Editing a nanobody against a Chryseobacterium sorting domain

The surface covered by the binder was a patch of strands and adjoining loops, part aromatic and part polar, on a secretion system C-terminal sorting domain-containing protein from Chryseobacterium. The binder was a 115-residue nanobody. All structures and binding effects here were inferred by computation, not observed in an experiment.

Target sequence: MAIDDLTWTCYSTLGVNESTKSVQLPIYPNPIKNSEYLYLNKKVNEILIYNSEGRLIKKSNLKSNSILINDLLKGMYFLKTENTTQKFIVN

Starting nanobody: QVQLVESGGALVQPGGSLRLSCAASGFTLSDSIARWYRQAPGKEREWVAGMFVKDGITSYEDSVKGRFTISRDDARNTVYLQMNSLKPEDTAVYYCNVGDDGEYWGQGTQVTVSS

Here is the predicted structure of the unmutated complex.
Amino acid sequence: MAIDDLTWTCYSTLGVNESTKSVQLPIYPNPIKNSEYLYLNKKVNEILIYNSEGRLIKKSNLKSNSILINDLLKGMYFLKTENTTQKFIVN
Amino acid sequence: QVQLVESGGALVQPGGSLRLSCAASGFTLSDSIARWYRQAPGKEREWVAGMFVKDGITSYEDSVKGRFTISRDDARNTVYLQMNSLKPEDTAVYYCNVGDDGEYWGQGTQVTVSS
Repeated sequence: MAIDDLTWTCYSTLGVNESTKSVQLPIYPNPIKNSEYLYLNKKVNEILIYNSEGRLIKKSNLKSNSILINDLLKGMYFLKTENTTQKFIVN
Repeated sequence: QVQLVESGGALVQPGGSLRLSCAASGFTLSDSIARWYRQAPGKEREWVAGMFVKDGITSYEDSVKGRFTISRDDARNTVYLQMNSLKPEDTAVYYCNVGDDGEYWGQGTQVTVSS
């Protein structure tokens, strides 16, 4: 039995487990400006960027821990990798 | 063969509530992106809400924020749109759209908000 439960760590147990997955460290910078790189905390094989409606607007298949943000309207976006999805703001 | 069946559309008075359902078969929603769109007569179809189903991350068009909530039931392979505080301008056919590239559409369900 994982110890974290009995110490009122109910948050880590379920659901999402997400939870048993790796801790999701934030991508940065957030907010980001155009002509800047958005960094992940590890290299990934594919980065997908979606607009606020969930439409794919940018894709990178290079193994990398970063992606250039350019020519995006100000607003909210999502960065998706194989294992994670995170929100970021372009301002 | 993917099928999406929307249901729950009805005639309702202003201020009322409805819950729309989008039940998928032939396609597992849990690793996909689900979206609701709506189209009023004579207007272009517009995005209403979206969800990255695996992570539960949601987004909403500004005019429905605070009134509409997208949710899911993985056991039923279904996505919902809870619509509260309905207004006449919410009158439209509501469409479910799923898939990473938005490739699957339902046939729509009519919502009419009128006194």

Numbering runs sequentially along each chain and follows no antibody scheme. In the starting model, the binder's CDR2 lay over the target's Tyr50, Phe78, Lys80 and Thr85, while its framework residue Trp47 met the target loop at Ser52 and Glu53. Every edit was made in the binder, on the best design so far, called the parent.

1. D31W+I57T+D100P changed all three CDRs. Asp31 in CDR1 had grazed the target's Lys80, Ile57 in CDR2 had rested on its Phe78 and Thr85, and Asp100 in CDR3 had formed a salt bridge with that same lysine. Against the parent, the combination was predicted to leave a poorer binder. No reliable placement emerged. Removing two carboxylates near a lysine and making a hydrophobic contact more polar were both plausible costs.

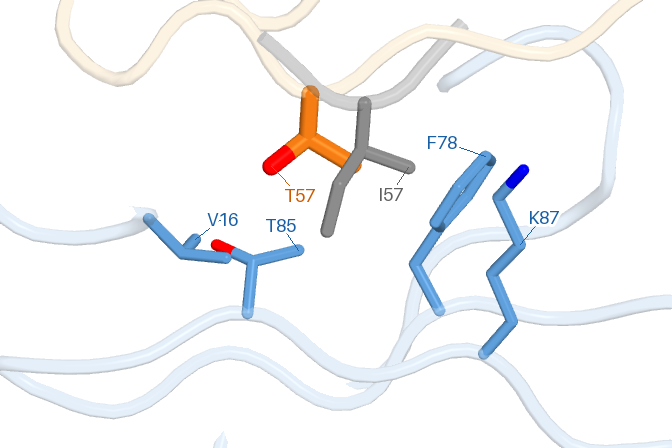
I57T beside the target's Phe78 and Thr85, with the old side chain gray, the new one orange and target residues blue. Throughout, dashed lines are the polar contacts of just the one model drawn; the description keeps to bonds found in a majority of the models.

2. D55E+I57D+S59D put new acidic side chains along CDR2. Asp55 had hydrogen-bonded to the target's Thr85, Ile57 had covered its Phe78 and Thr85, and Ser59 had hydrogen-bonded to its Ser52 backbone. Scoring suggested poorer binding, and the model could not settle on a pose. A charge against a phenyl ring may have been costly, since a carboxylate gives up water there for little return.

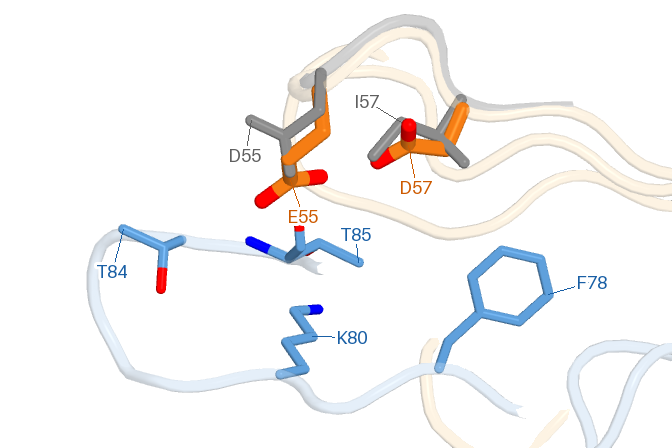
I57D and D55E overlaid on the parent's pose, near the target's Phe78, Lys80 and Thr85.

3. D31L+F52S+S59T replaced Asp31, at the fringe of the target's Lys80, and Ser59, bonded to the target's Ser52 backbone. It also replaced CDR2's Phe52, which had nestled among the target's Tyr50, Phe78, Lys80 and Thr85. The binder was expected to bind less tightly, and its position was uncertain. Losing the ring was a likely cause, though the edits were not separated.

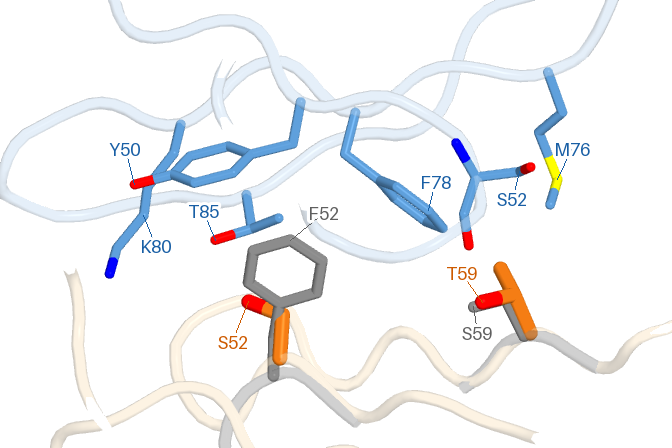
F52S and S59T overlaid on the parent's pose, with the target's Tyr50, Ser52 and Phe78.

4. I57V removed one carbon from the side chain lying against the target's Phe78 and Thr85. Predicted affinity declined from the parent's, so the starting design stayed. Without a dependable pose, there were no contacts to explain why so small an edit mattered.

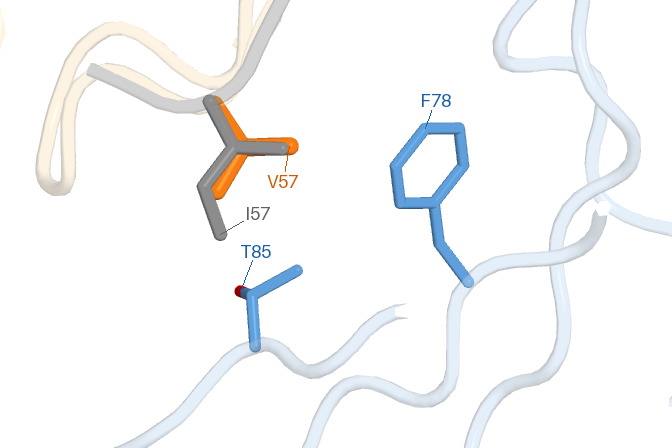
I57V overlaid on the parent's pose, next to the target's Phe78 and Thr85.

5. I33V+I57V+D101Q trimmed Ile33 in CDR1, which had touched the target's Tyr50, and Ile57, on its Phe78 and Thr85. It also neutralized Asp101 in CDR3, which had brushed the target's Leu56. This was predicted to make a far better binder, and it became the parent. Val33 met the target's Tyr50 and Gly54, Val57 kept the isoleucine's partners, and the Gln101 backbone bonded to the target's Arg55. The binder's Arg35, Lys54 and Asp100 gained hydrogen bonds to the target's Glu53 backbone, Glu82 backbone and Tyr50, respectively, while Ser59 lost its bond. Since I57V alone had fared worse, the gain probably needed one or both of the other edits, perhaps through a closer seating of the loops.

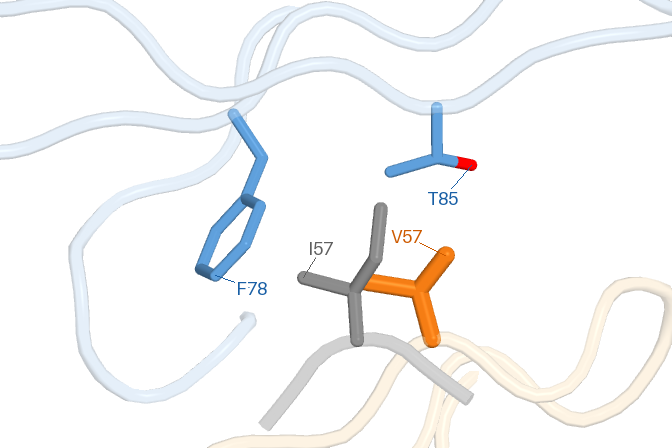
I57V with the target's Phe78 and Thr85.

6. D55S shortened the CDR2 aspartate that had hydrogen-bonded to both the side chain and backbone of the target's Thr85. Scoring pointed to poorer binding, and the parent was kept. The pose shifted, Ser55 only skimmed the threonine, and the binder's Lys54 lost its bond to the target's Glu82 backbone. In this parent, the aspartate apparently helped hold CDR2 in place.

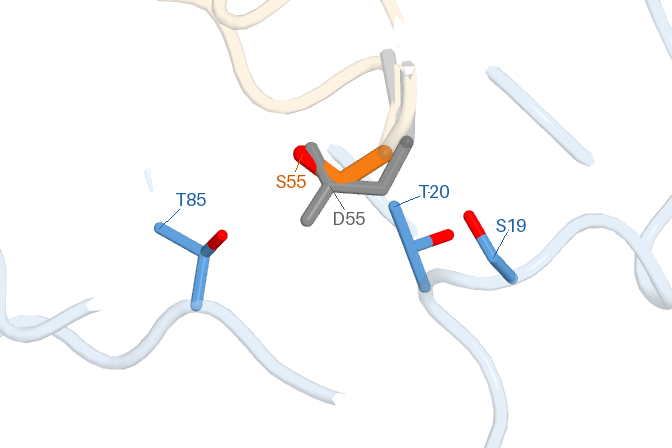
D55S with the parent laid onto the new pose, near the target's Ser19, Thr20 and Thr85.

7. F52H+D55N+D100F altered Phe52, in the target's Tyr50 and Phe78 patch, and Asp55, bonded to the target's Thr85. It also altered Asp100, which had hydrogen-bonded to the target's Tyr50 and lain along its Leu56, with a bond between their backbones. The variant was expected to bind far less tightly and could not be placed reliably. Histidine is smaller and more polar than phenylalanine, and a phenyl ring at 100 could not replace the carboxylate's hydrogen bond. Either might have hurt.

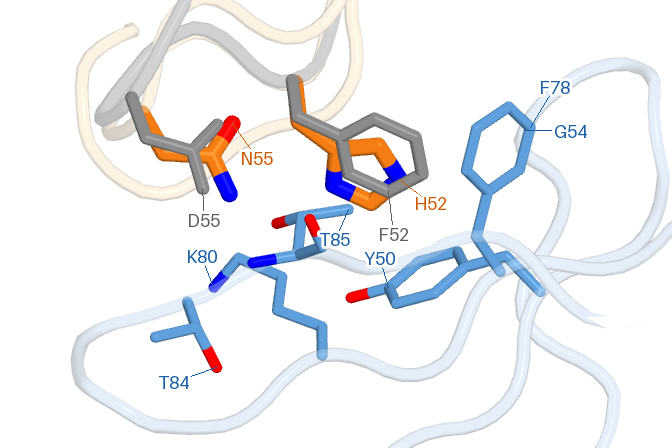
F52H and D55N overlaid on the parent's pose, with the target's Tyr50, Phe78 and Thr85.

8. F52H+D55E+D100Y revisited the same residues, with their contacts to the target's aromatic patch, Thr85 and Leu56. Predicted affinity fell far below the parent's, again with no trustworthy pose. Keeping the charge at 55 and offering a hydroxyl at 100 did not rescue it, which cast suspicion on the shared features: histidine at 52 and a bulky ring at 100.

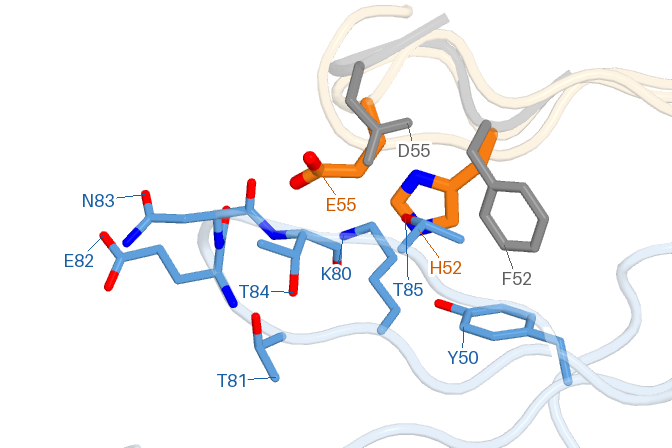
F52H and D55E overlaid on the parent's pose, with the target's Tyr50, Lys80 and Thr85.

9. D55S+S59N+G102E changed Asp55, bonded to the target's Thr85, and two residues making only glancing contact: Ser59 with the target's Ser52 and Phe78, and CDR3's Gly102 with its Arg55. The result was predicted to be a better binder and was carried forward. Ser55 hydrogen-bonded to Thr85, while the longer Asn59 bonded to the Ser52 backbone and leaned on Phe78. Glu102 had no steady partner, but its neighbor Glu103 gained a salt bridge with Arg55. The binder's Arg35 lost its bond to the target's Glu53, and Asp100 left Leu56. D55S alone had been a setback, so its companions seemed to compensate, possibly by securing CDR2 and CDR3 at other points.

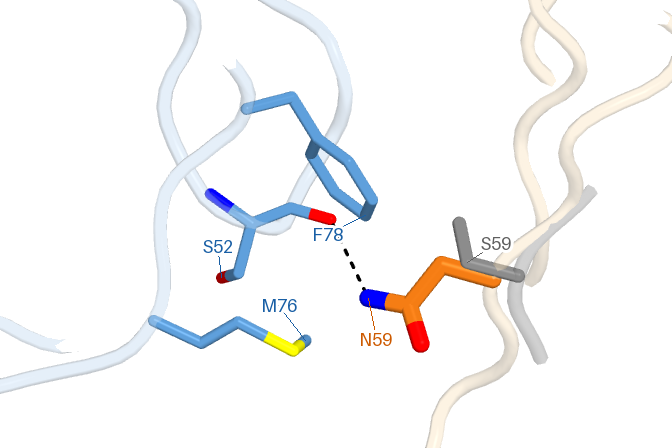
S59N beside the target's Ser52, Met76 and Phe78.

10. F52V swapped the ring resting on the target's Tyr50, Phe78 and Thr85 for a small branched side chain. Scoring suggested far poorer binding, and no pose was convincing. This single edit implied that hydrophobicity alone was insufficient here: valine probably lacked the reach and flat face to span the patch.

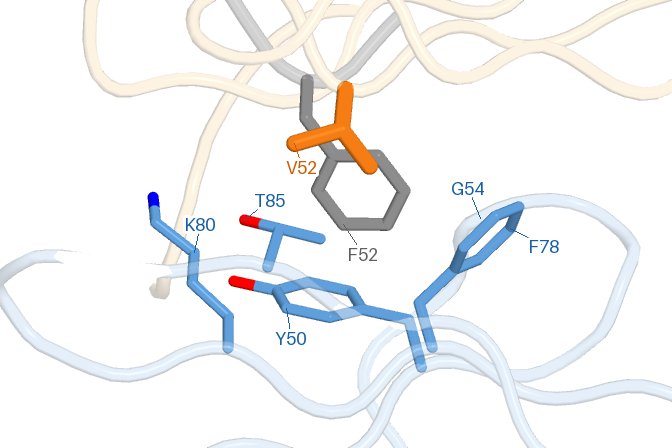
F52V among the target's Tyr50, Phe78, Lys80 and Thr85.

11. F52Y+K54G+E103F added a hydroxyl to that same ring, removed Lys54, which had bonded to the target's Glu82 backbone, and replaced Glu103, the partner of the target's Arg55. The binder was expected to bind much less tightly, and its placement was unresolved. With a hydrogen bond and a salt bridge also at stake, the tyrosine could not be blamed alone.

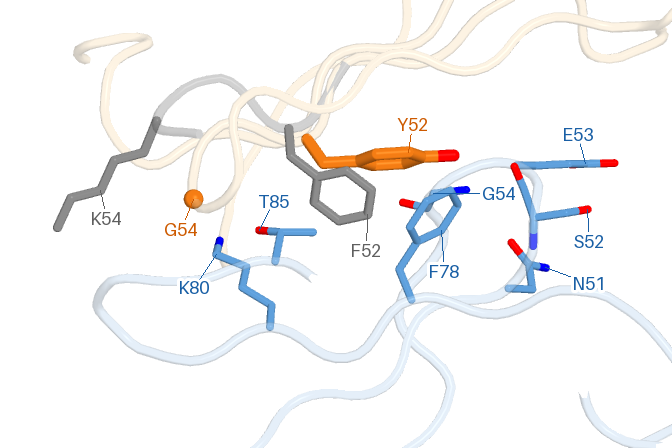
F52Y and K54G overlaid on the parent's pose, with the target's Phe78, Lys80 and Thr85.

12. D31K+N97D+E103G changed Asp31, by then salt-bridged to the target's Lys80, and CDR3's Asn97 and Glu103, which had held the target's Arg55 by a hydrogen bond and a salt bridge. Predicted affinity dropped steeply from the parent's. Lys31 made a backbone bond to Lys80, and neither Asp97 nor Gly103 kept a steady contact. The binder's Glu102 took over the arginine and Asp100 returned to Leu56, but these gains apparently could not offset the lost pairings and a positive charge beside Lys80.

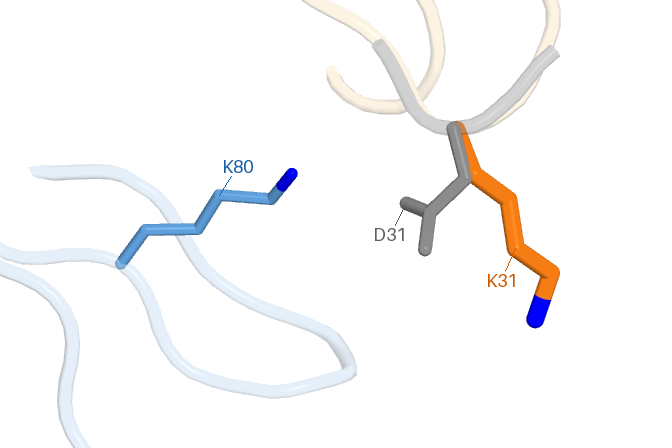
D31K next to the target's Lys80.

13. R35M replaced a CDR1 arginine that had hydrogen-bonded to the target's Gly54 backbone while sitting near the like charge of its Arg55. Against the parent, this was predicted to leave a far poorer binder. The nanobody adopted a different pose, with Met35 against the target's Tyr28 and Pro29. Methionine cannot donate that hydrogen bond, whose anchoring role probably outweighed any repulsion.

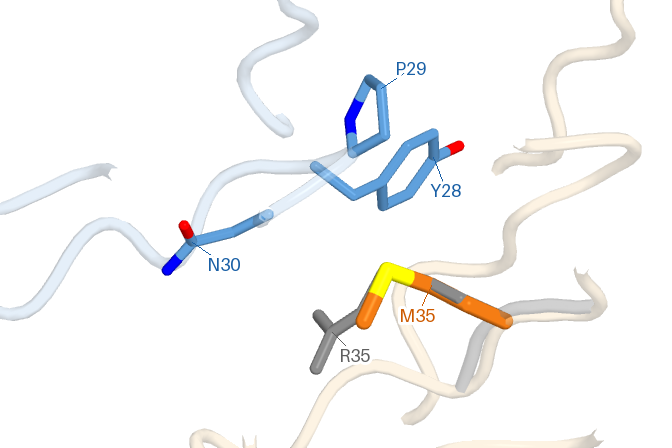
R35M with the parent laid onto the new pose, beside the target's Tyr28, Pro29 and Asn30.

14. A34V enlarged a CDR1 residue that had no steady contact with the target. Scoring suggested better binding, and this became the parent. Val34 did not engage the target either, but the binder's Asp100 regained contact with the target's Leu56. The effect was presumably indirect, perhaps from firmer packing inside the nanobody.

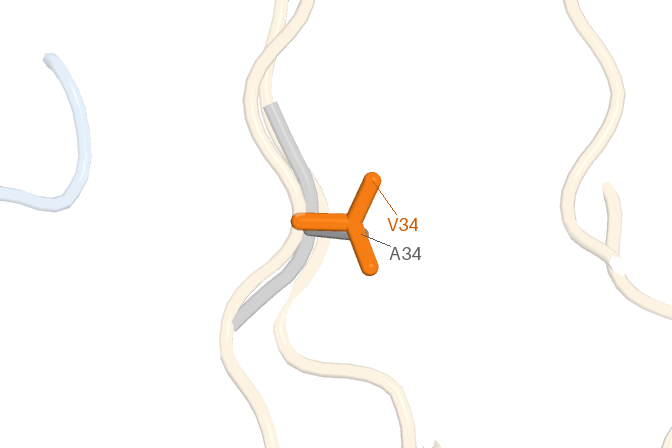
A34V with the parent laid onto the new pose and no target residue close enough to draw.

15. V33I+S55D+N59S restored three starting residues. Val33 had touched the target's Tyr50 and Gly54, Ser55 had bonded to its Thr85, and Asn59 had met its Ser52 backbone and Phe78. The variant was expected to bind far less tightly. Ile33 lost Gly54, and the binder's Asp31 lost a backbone bond to the target's Lys80. Yet Ser59 kept the asparagine's contacts, and Asp55 added a bond to the Thr85 backbone, so the contacts did not fully explain the size of the drop.

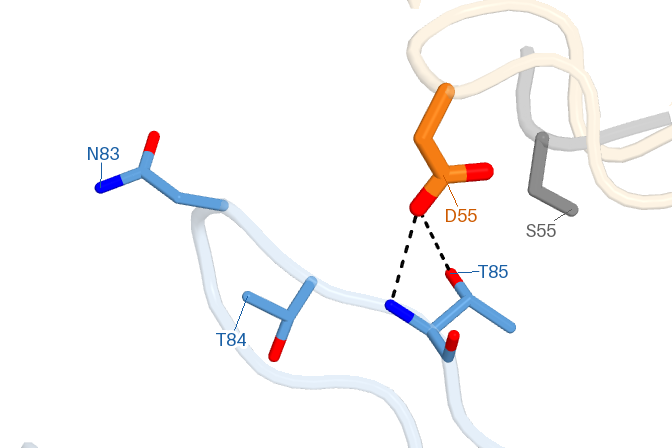
S55D near the target's Asn83, Thr84 and Thr85.

16. T58V exchanged a hydroxyl for a methyl at a CDR2 position with no lasting target contact. Predicted affinity stayed about level with that of the parent, which was retained. Val58 found no partner either, as might be expected for a similarly shaped residue outside the contact surface.

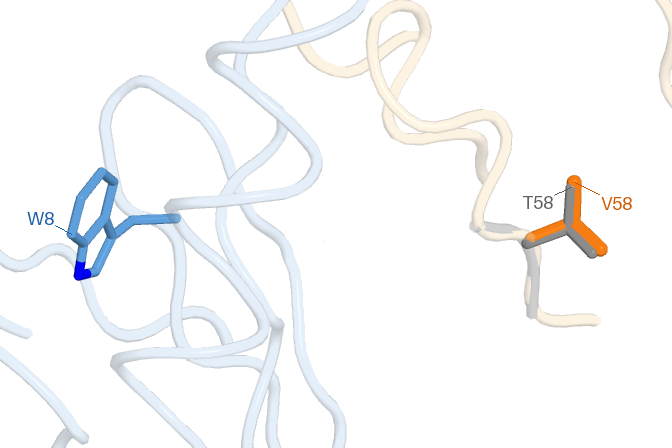
T58V with the target's Trp8.

17. S55G+N59G+D100Y removed the side chains bonded to the target's Thr85 and Ser52 backbone, and put a ring in place of Asp100, which had engaged the target's Tyr50 and Leu56. This was predicted to give a far poorer binder, with no well-defined pose. The glycines may have loosened CDR2, and the tyrosine may have crowded its site.

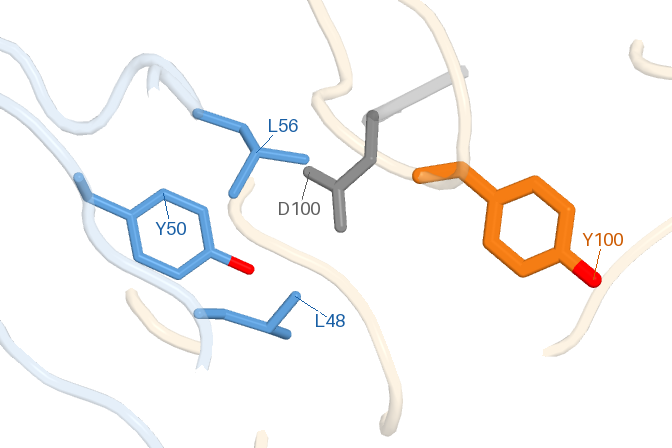
D100Y beside the target's Leu48, Tyr50 and Leu56.

18. E103R reversed the charge of the CDR3 residue salt-bridged to the target's Arg55. Scoring indicated far poorer binding. Arg103 made no steady contact, and the binder's Tyr37 and Asn97 lost their hydrogen bonds to Arg55. Glu102 picked up the salt bridge, as in variant 12, again without a rescue. Glu103 probably held the target's arginine where those other partners could reach it.

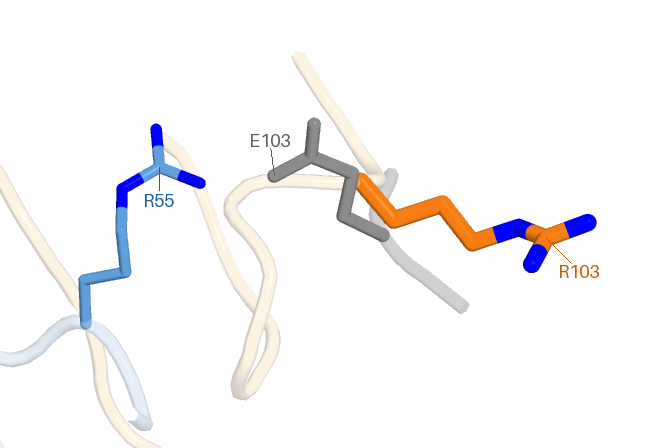
E103R with the target's Arg55.

The best design overall was variant 14, carrying I33V+A34V+D55S+I57V+S59N+D101Q+G102E. It was predicted to bind far better than the start, and its interface was modelled with confidence.

Final sequence: QVQLVESGGALVQPGGSLRLSCAASGFTLSDSVVRWYRQAPGKEREWVAGMFVKSGVTNYEDSVKGRFTISRDDARNTVYLQMNSLKPEDTAVYYCNVGDQEEYWGQGTQVTVSS

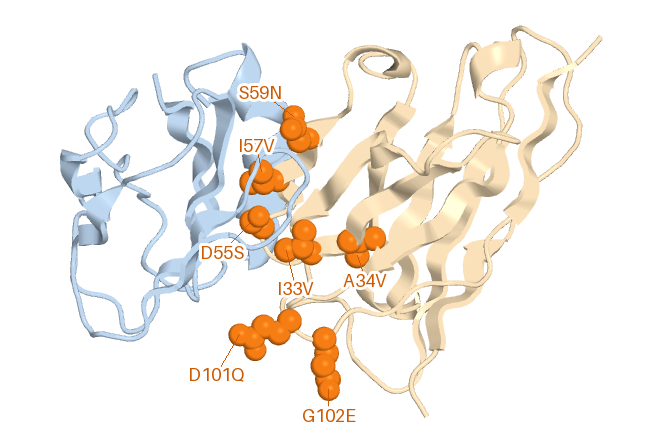
The whole final complex, with the target pale blue, the binder pale orange and side chains that differ from the start as orange spheres.

For this target, the predictions favored phenylalanine at binder position 52, spanning the target's Tyr50, Phe78, Lys80 and Thr85, flanked by compact hydrophobic residues at 33 and 57. Around the target's Arg55, they favored glutamate at 103, supported by the binder's Tyr37 and Asn97. The binder's Arg35 and Trp47 held the backbone of the neighboring target loop at Gly54 and Glu53. Polar residues completed the rim: the binder's Asp31 at the target's Lys80, Lys54 at Glu82, Ser55 at Thr85, Asn59 at Ser52 and Asp100 at Tyr50. Valine at 34 appeared to help from behind the interface.

The predictions argued most directly against shrinking Phe52, swapping Arg35 for methionine or putting a positive charge at 103. Rings at 100 and polar residues at 57 also fared poorly, though only in combination with other edits. Val57 and Ser55 were favored only with their accompanying edits, so neither should be copied in isolation.